Engineer: The target is a DUF3168 domain-containing protein from an unclassified Helicobacter, possibly just one domain of it: MRISKLIQKFESIFKTLTPLSSPSLTQKGKYYVLEGVSKGQNQTFEADFKVLIAFNSLNKDMAAGLENLDLILQEIQNAQAPDSQTRIIFESLKLSSIHEGLFVYAIDLKMRIAQ

The starting nanobody, numbered sequentially, is: QVQLVESGGGLVQAGGTLKLSCAASGSVSTWLEAAWYRQAPGKQRELVASILPPDNIYYADSVKGRFTISKDNAENTLYLRMNSLKPEDTAVYYCKAIAYVNGRVEFYWGQGTQVTVSS

The predicted pose of the binder on its target:
């Protein structure tokens, strides 16, 4: 399994996320990071994704950020078994950081793919 | 499996106070979001207040300082205390929960409770 195919599959499920291209998160938005890939039992693969929802601390931007979070949680609900070989597993939702006016919520997901 | 039931709405004069309750039936072990929304006649449903993990609370500008959201985990109940009510607070109020239930992320909405504020 190529990492590029794992990423293509993930992006086909979560179409509004932007891959995080820098270790510092400085702008509001919806991002993802591939944190690792592991081999499971019976020729399965598990990809660890972290989804980051960043929004400004301004009250108006807080409402938009919460809407983005709700939309991603809805996509997770809809995509728990997107095909016969793929499972999306929600692990956690946590307030990851607050950086000088930027709230960041982190969602830990596993994507399990059977071969 | 989980049902949300709102209560505590009614008719109140401007400046008055109401406390809404939203009781969750069933087992809700992990709440991802608990929120109150409202919808006035002819308007879109809007977010009033929410609680996210760990206990991060948001209020819409129109209610900030007047409304208080809280959650009682032992009673599986969400509350909205509404002080200094205004005629523009007149709406149907809805309880919403996003929870992790039986291995799935699930969305729940209550049926709504009417709040009417007379001048």
């Amino acid at each position: 399994m190529r990492i590029s195919k794992l990423i293509q599959k993930f992006e086909s499920i979560f179409k509004t996320l932007t891959p995080l291209s820098s270790p510092s998160l400085t702008q509001k938005g919806k991002y993802y990071v591939l944190e690792g890939v592991s081999k499971g039992q019976n020729q399965t693969f598990e990809a660890d994704f972290k989804v980051l929802i960043a929004f400004n601390s301004l009250n108006k931007d807080m409402a938009a950020g919460l809407e983005n979070l709700d939309l991603i949680l809805q996509e997770i609900q809809n995509a728990q078994a997107p095909d016969s070989q793929t499972r999306i597993i929600f692990e956690s939702l946590k307030l990851s950081s607050i950086h000088e006016g930027l709230f960041v919520y982190a969602i830990d997901l596993k994507m399990r793919i059977a071969q | 499996q989980v049902q949300l039931v709102e209560s505590g709405g009614g008719l109140v004069q401007a400046g008055g106070t109401l406390k809404l309750s939203c009781a969750a039936s069933g087992s809700v072990s992990t709440w991802l979001e608990a929120a109150w929304y409202r919808q006035a006649p002819g308007k879109q449903r809007e977010l009033v207040a929410s609680i996210l993990p760990p206990d991060n609370i948001y209020y819409a500008d129109s209610v900030k300082g007047r409304f208080t959201i809280s959650k009682d985990n032992a009673e599986n109940t969400l509350y909205l205390r509404m002080n200094s009510l205004k005629p523009e607070d007149t709406a149907v109020y809805y309880c919403k929960a996003i929870a992790y239930v039986n291995g799935r992320v699930e969305f729940y909405w209550g049926q709504g409770t009417q709040v009417t504020v007379s001048s």

Analyst: All structures and binding outcomes here are computer predictions, not measurements.

Engineer: The first trial changes binder Phe107 to Gln. This CDR3 ring rests against Leu73, Gln74 and Gln77 on a target helix. Does that undermine what the parent does well?

Analyst: Yes, severely, in the prediction. No reliable bound arrangement emerges, perhaps because a polar amide cannot replace the ring's hydrophobic cover over target Leu73.

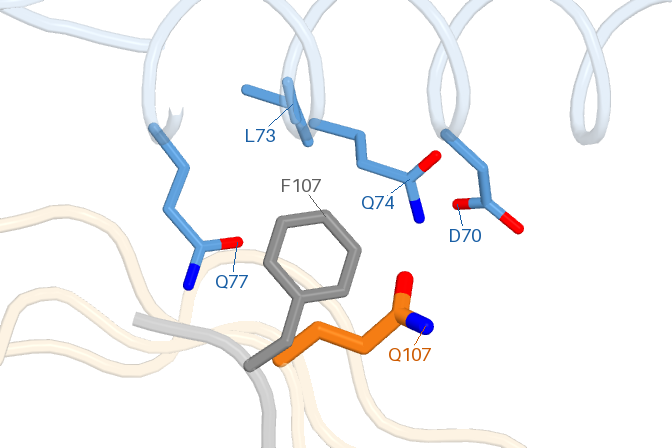
Phe107 to Gln near target Asp70, Leu73, Gln74 and Gln77, with the old side chain gray, the new orange and the target blue. Throughout, dashed lines are the polar contacts of just the one model drawn; the description keeps to bonds found in a majority of the models.

Engineer: Binder Pro53, in CDR2, touches target Leu93, and its backbone hydrogen-bonds to target Tyr105. Should Pro53 to Tyr go into affinity maturation?

Analyst: No, predicted binding is far worse. The complex cannot be modelled with confidence; the large ring may not fit.

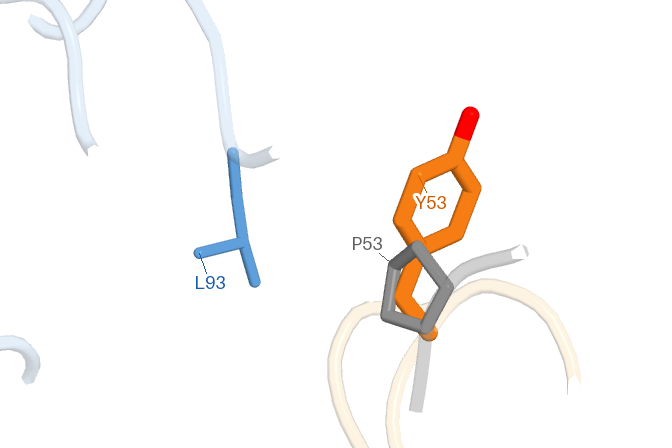
Pro53 to Tyr beside target Leu93.

Engineer: Binder Asn56, in CDR2, hydrogen-bonds to target Tyr105. How does Asn56 to Met affect complex formation?

Analyst: It is predicted to favor it, and this becomes the parent. Methionine trades the hydrogen bond for packing against target Met62 and Tyr105, a patch that seems to prefer a nonpolar partner.

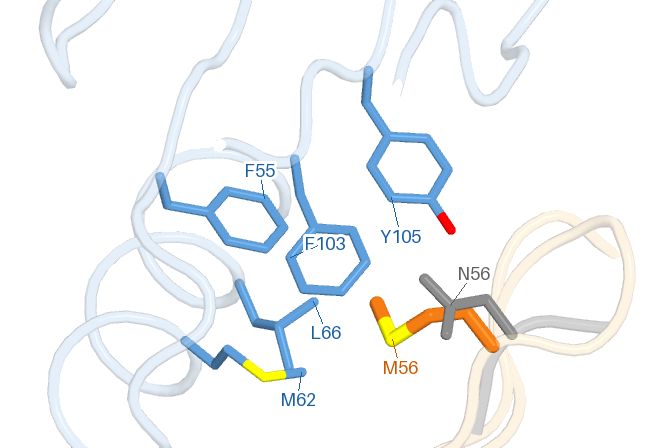
Asn56 to Met among target Phe55, Met62, Leu66, Phe103 and Tyr105.

Engineer: Binder Arg104, in CDR3, lies against the target's loop residue Gln80. Does Arg104 to Tyr undercut the parent?

Analyst: Yes, predicted binding is worse. Tyrosine still touches target Gln80, so the contacts leave the loss unexplained.

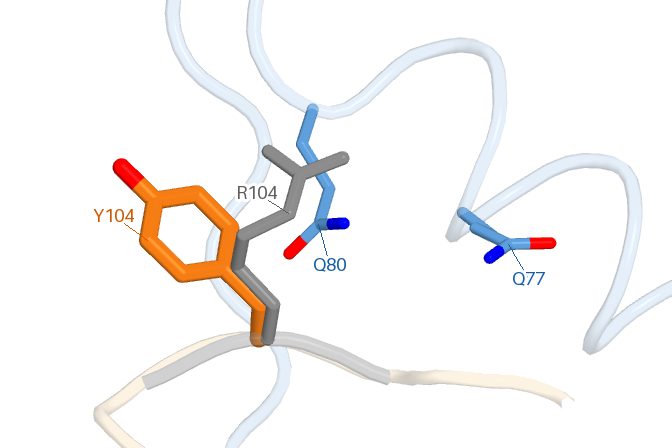
Arg104 to Tyr near target Gln77 and Gln80.

Engineer: Binder Tyr58, in CDR2, covers the target's helical Asn59, Met62, Ala63 and Leu66. Is Tyr58 to Met worth including?

Analyst: It is optional; predicted binding is about the same, so the parent stays. Methionine keeps only target Met62, and binder residues 56 and 59 each lose a contact. Binder Glu33 and Leu47 now reach target Leu66, possibly compensating.

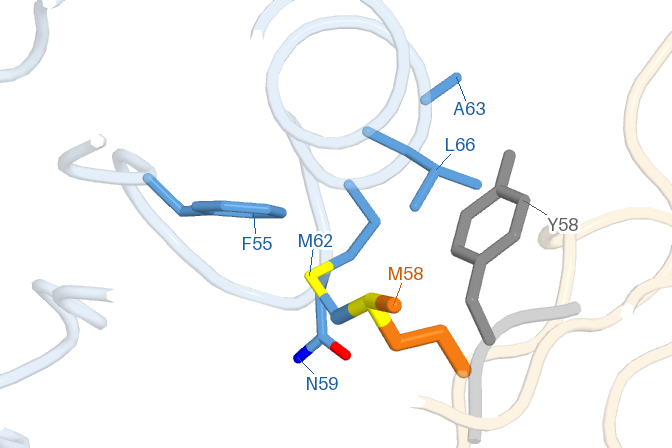
Tyr58 to Met near target Phe55, Asn59, Met62, Ala63 and Leu66.

Engineer: Binder Gly103, in CDR3, only grazes target Gln80. What do you predict for Gly103 to Ser?

Analyst: Complex formation should be essentially unaffected, and glycine stays. Serine is just as peripheral.

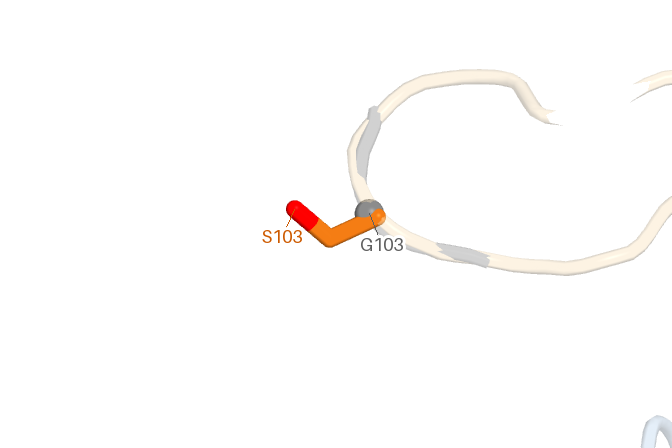
Gly103 to Ser, with no target residue close enough to draw.

Engineer: Binder Val105, in CDR3, sits against Phe90 on a target strand. Does Val105 to Thr undermine the parent?

Analyst: Yes, the predicted loss is large. Threonine retains that contact and adds a backbone hydrogen bond to target Gln77. The shapes are similar, so putting a hydroxyl in hydrophobic surroundings is the likely cost.

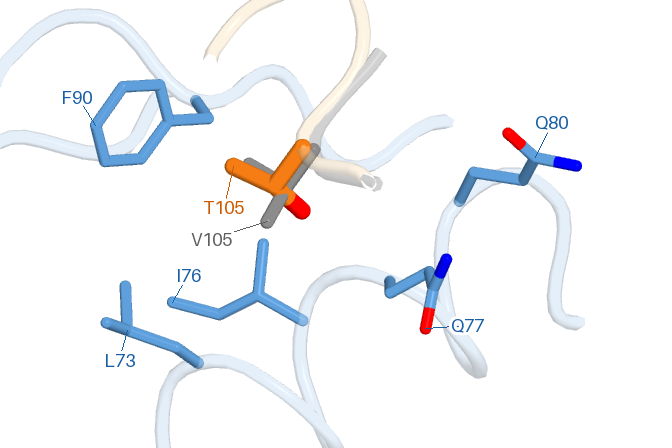
Val105 to Thr among target Leu73, Ile76, Gln77, Gln80 and Phe90.

Engineer: Binder Leu32, in CDR1, contacts target Phe90 and Leu93, while binder Arg104 meets target Gln80. Should Leu32 to Phe with Arg104 to Leu go forward?

Analyst: No, predicted binding falls sharply, with no dependable docking. Crowding by the ring or loss of the arginine could be responsible; this trial cannot separate them.

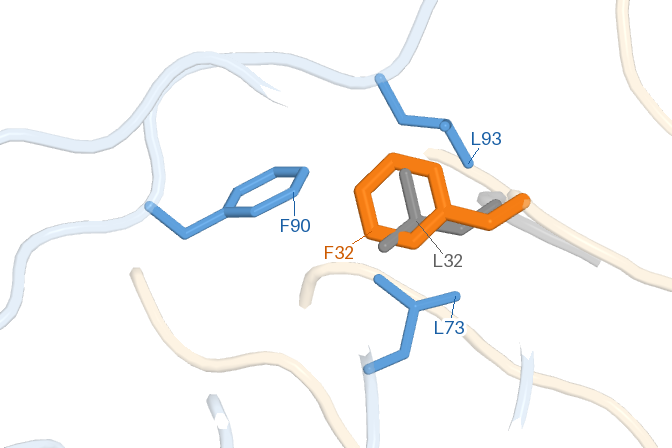
Leu32 to Phe near target Leu73, Phe90 and Leu93.

Engineer: The backbone of binder Tyr59, in CDR2, hydrogen-bonds to target Asn59. What does Tyr59 to Phe do to the complex?

Analyst: Little is predicted to change, and the parent stands. The backbone bond survives, apparently without needing the hydroxyl.

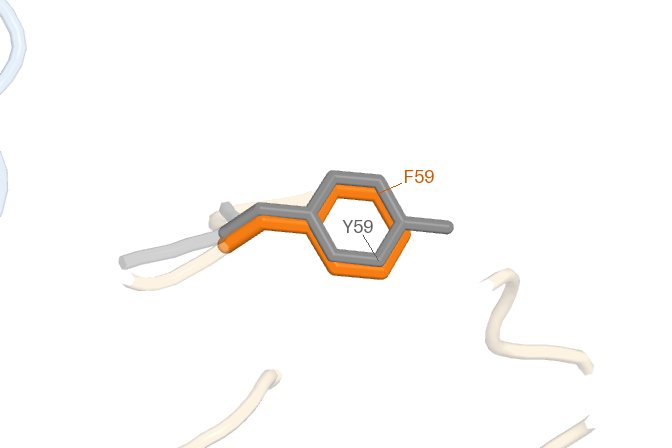
Tyr59 to Phe, with no target residue near enough to show.

Engineer: Does Phe107 to His, where the binder meets target Leu73, Gln74 and Gln77, weaken the parent?

Analyst: Yes, greatly, as modelled. Histidine touches all three and adds hydrogen bonds to target Leu73 and Gln74. These apparently cannot repay the loss of a nonpolar ring.

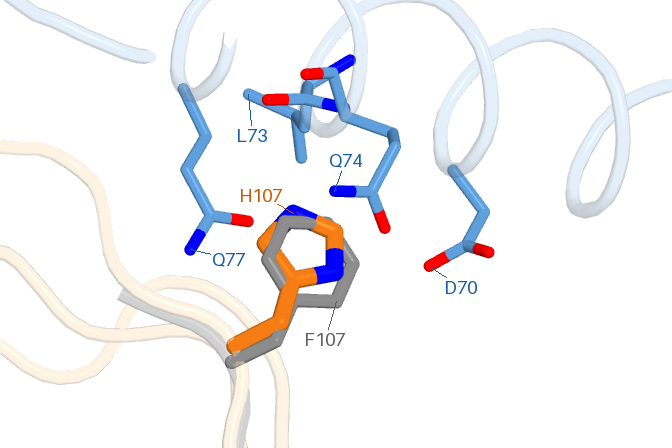
Phe107 to His beside target Asp70, Leu73, Gln74 and Gln77.

Engineer: Binder Glu33, in CDR1, sits near the like-charged target Asp70. Should we include Glu33 to Lys together with Phe107 to Gln, on that same helix patch?

Analyst: No, predicted binding is worse. Lysine forms a salt bridge with target Asp70 and touches Leu66, while glutamine bonds to the Asp70 backbone but leaves Leu73. The drop is milder than with glutamine alone, hinting that lysine helps, though the parent has also changed since then.

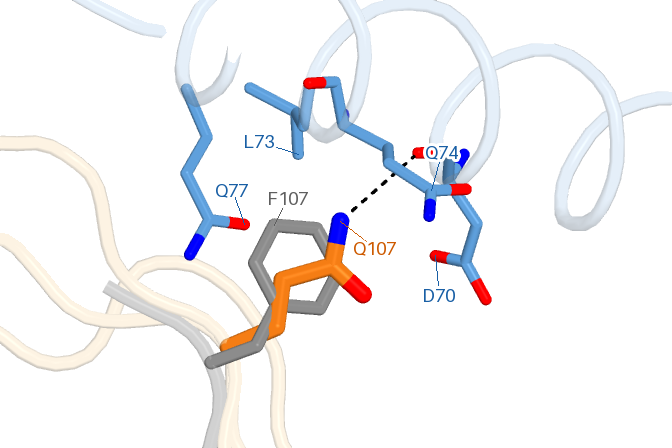
Phe107 to Gln, from the paired substitution, near target Asp70, Leu73, Gln74 and Gln77.

Engineer: Binder Tyr100, in CDR3, leans on target Phe90. How does Tyr100 to Ser affect complex formation?

Analyst: The prediction favors it, giving a new parent. Serine still touches target Phe90, and binder Gly103 gains a backbone-to-backbone hydrogen bond there. Binder Val105 gains target Leu73 and Gln77, although binder Phe107 releases Gln77. Less bulk probably lets the loop settle closer.

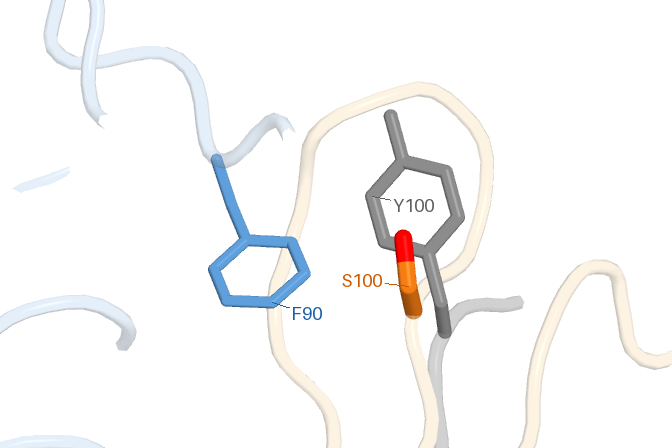
Tyr100 to Ser beside target Phe90.

Engineer: Binder Phe107 now rests on target Leu73 and Gln74. Does Phe107 to Tyr undermine that?

Analyst: Yes, predicted binding is far worse. Tyrosine keeps both contacts, reaches target Gln77 and hydrogen-bonds to the backbone of Asp70 and Gln74, while binder Tyr58 loses target Met62. Even one added hydroxyl seems unwelcome here.

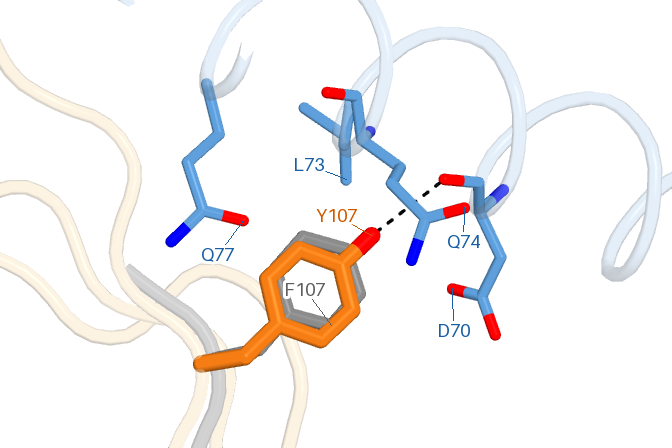
Phe107 to Tyr beside target Asp70, Leu73, Gln74 and Gln77.

Engineer: Binder Pro53 retains its backbone bond to target Tyr105. Does Pro53 to Val belong in affinity maturation?

Analyst: It is optional; predicted binding holds level, and proline stays. Valine keeps the bond and touches target Leu93. Considering the earlier tyrosine, compactness seems to matter more than proline itself.

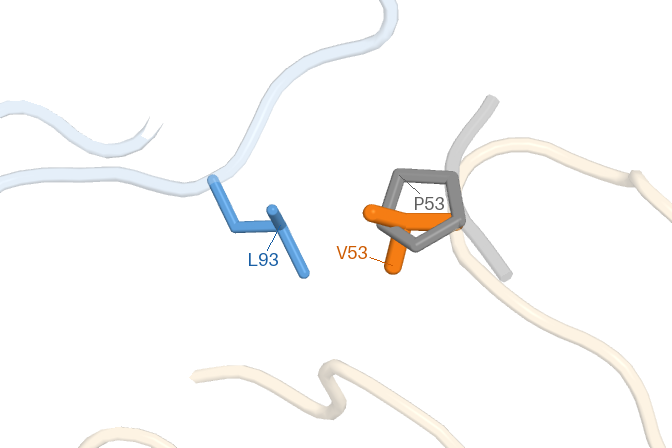
Pro53 to Val beside target Leu93.

Engineer: Binder Thr30 and Ala34, in CDR1, make no lasting target contact. What do you predict for Thr30 to Ser with Ala34 to Met?

Analyst: Complex formation is predicted to improve, and both enter the parent. Neither new residue steadily touches the target, and binder Leu52 loses target Leu69. The contacts do not explain the gain, and neither substitution can be credited alone.

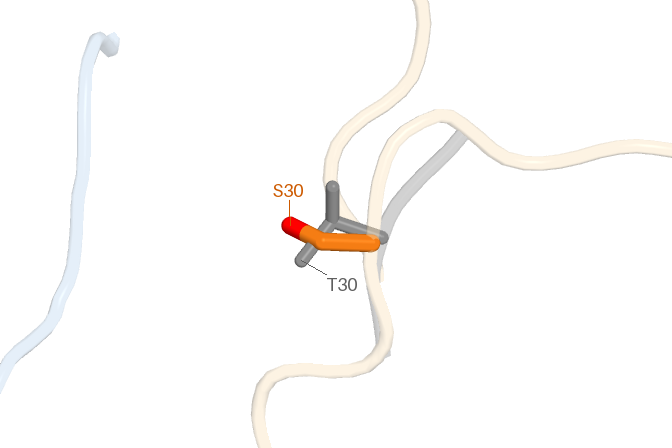
Thr30 to Ser, with no target residue within drawing range.

Engineer: Binder Ser50, in CDR2, brushes target Leu66. Binder Val105 nestles among target Leu73, Ile76, Gln77 and Phe90. Does Ser50 to Asp with Val105 to Leu undercut the parent?

Analyst: Yes, the predicted setback is large. Both keep their contacts, but binder Tyr58 and Tyr59 lose target Asn59, and binder Ile98 loses target Leu73. Either charge beside a hydrophobic surface or leucine's extra bulk might shift the binder.

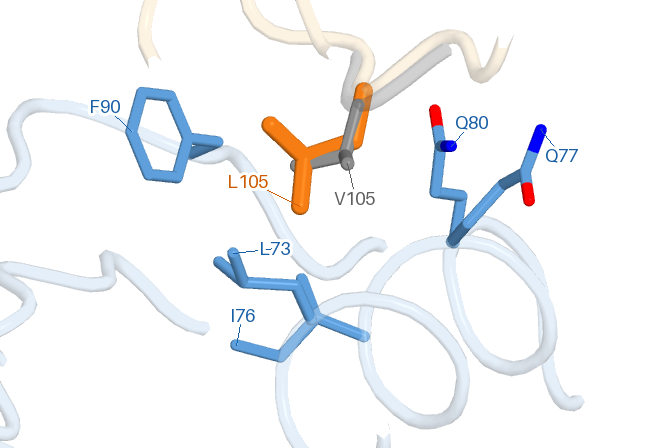
Val105 to Leu among target Leu73, Ile76, Gln77, Gln80 and Phe90.

Engineer: Binder Met56 packs against target Met62, Phe103 and Tyr105. Should Met56 to Val go forward?

Analyst: It is optional; predicted binding is similar, and methionine stays. Valine only skims target Met62, Leu95 and Tyr105, and binder Tyr59 loses its backbone bond. Nonpolar character may therefore count for more than reach.

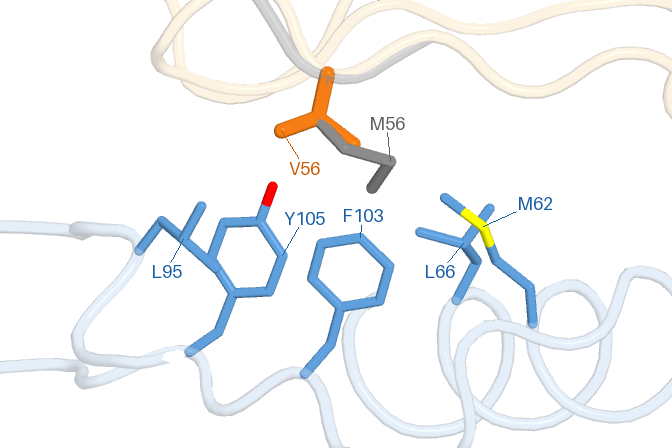
Met56 to Val near target Met62, Leu66, Leu95, Phe103 and Tyr105.

Engineer: Binder Tyr59 bonds to target Asn59, and binder Phe107 covers target Leu73 and Gln74. How does the complex fare with Tyr59 to Leu and Phe107 to Ser?

Analyst: Its formation is predicted to be disfavored. Leucine makes no steady contact, serine swaps packing for a hydrogen bond to target Gln77, and binder Lys96 loses its salt bridge to target Asp70. Earlier trials make the missing phenylalanine a suspect, but either substitution could contribute.

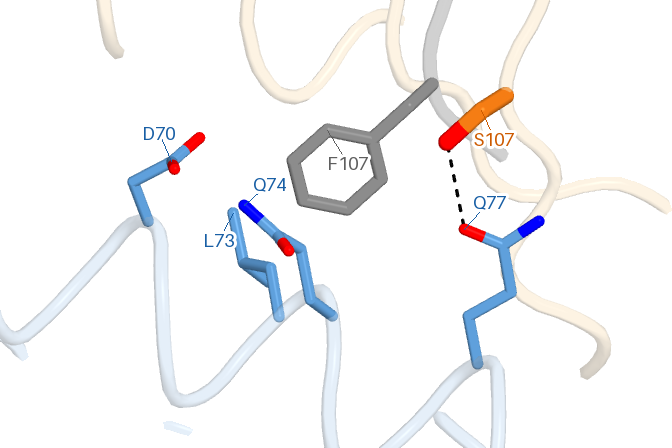
Phe107 to Ser near target Asp70, Leu73, Gln74 and Gln77.

Engineer: Binder Gly103 pairs backbones with target Phe90. Does Gly103 to Asn undermine the parent?

Analyst: No, it keeps pace in the prediction, and glycine stays. Asparagine preserves the pairing, adds another bond to that backbone and touches target Ile89, while binder Met56 loses target Phe103. The side chain seems secondary here.

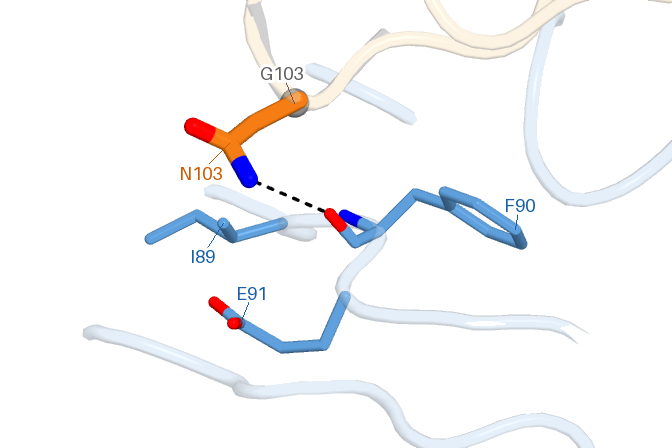
Gly103 to Asn near target Ile89, Phe90 and Glu91.

Engineer: Which design is best overall?

Analyst: The one carrying Thr30 to Ser, Ala34 to Met, Asn56 to Met and Tyr100 to Ser. It is predicted to bind far better than the start, with a confidently modelled interface: QVQLVESGGGLVQAGGTLKLSCAASGSVSSWLEMAWYRQAPGKQRELVASILPPDMIYYADSVKGRFTISKDNAENTLYLRMNSLKPEDTAVYYCKAIASVNGRVEFYWGQGTQVTVSS

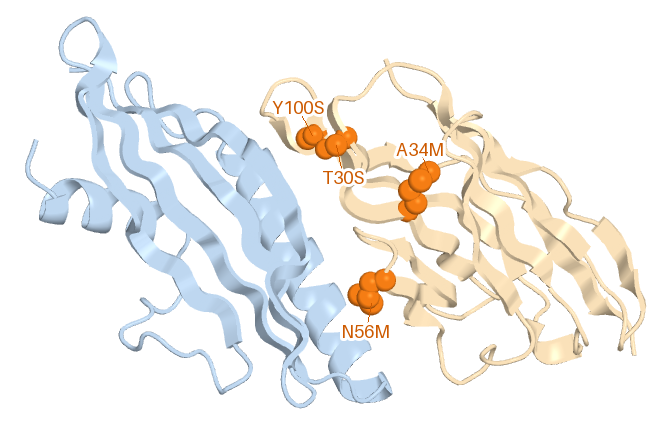
The final complex, with the target pale blue, the binder pale orange and changed side chains as orange spheres.

Engineer: What does this target want from a binder?

Analyst: The predictions favor nonpolar packing on two patches. Around target Leu73 and Phe90, they favor binder Phe107 and Val105, with a small residue at 100 that seems to let CDR3 pair with the target strand. Around target Met62, Leu66 and Tyr105, they favor a hydrophobic residue at binder 56 and a compact one at 53, with Tyr or Met at 58. Binder Leu32 and the salt bridge from binder Lys96 to target Asp70 persist, and binder Arg104 is preferred to tyrosine. Binder 103 tolerates small polar side chains. The predictions argue against a bulky ring at binder 53 and against polar groups at binder 105 or 107, even when these bring extra hydrogen bonds.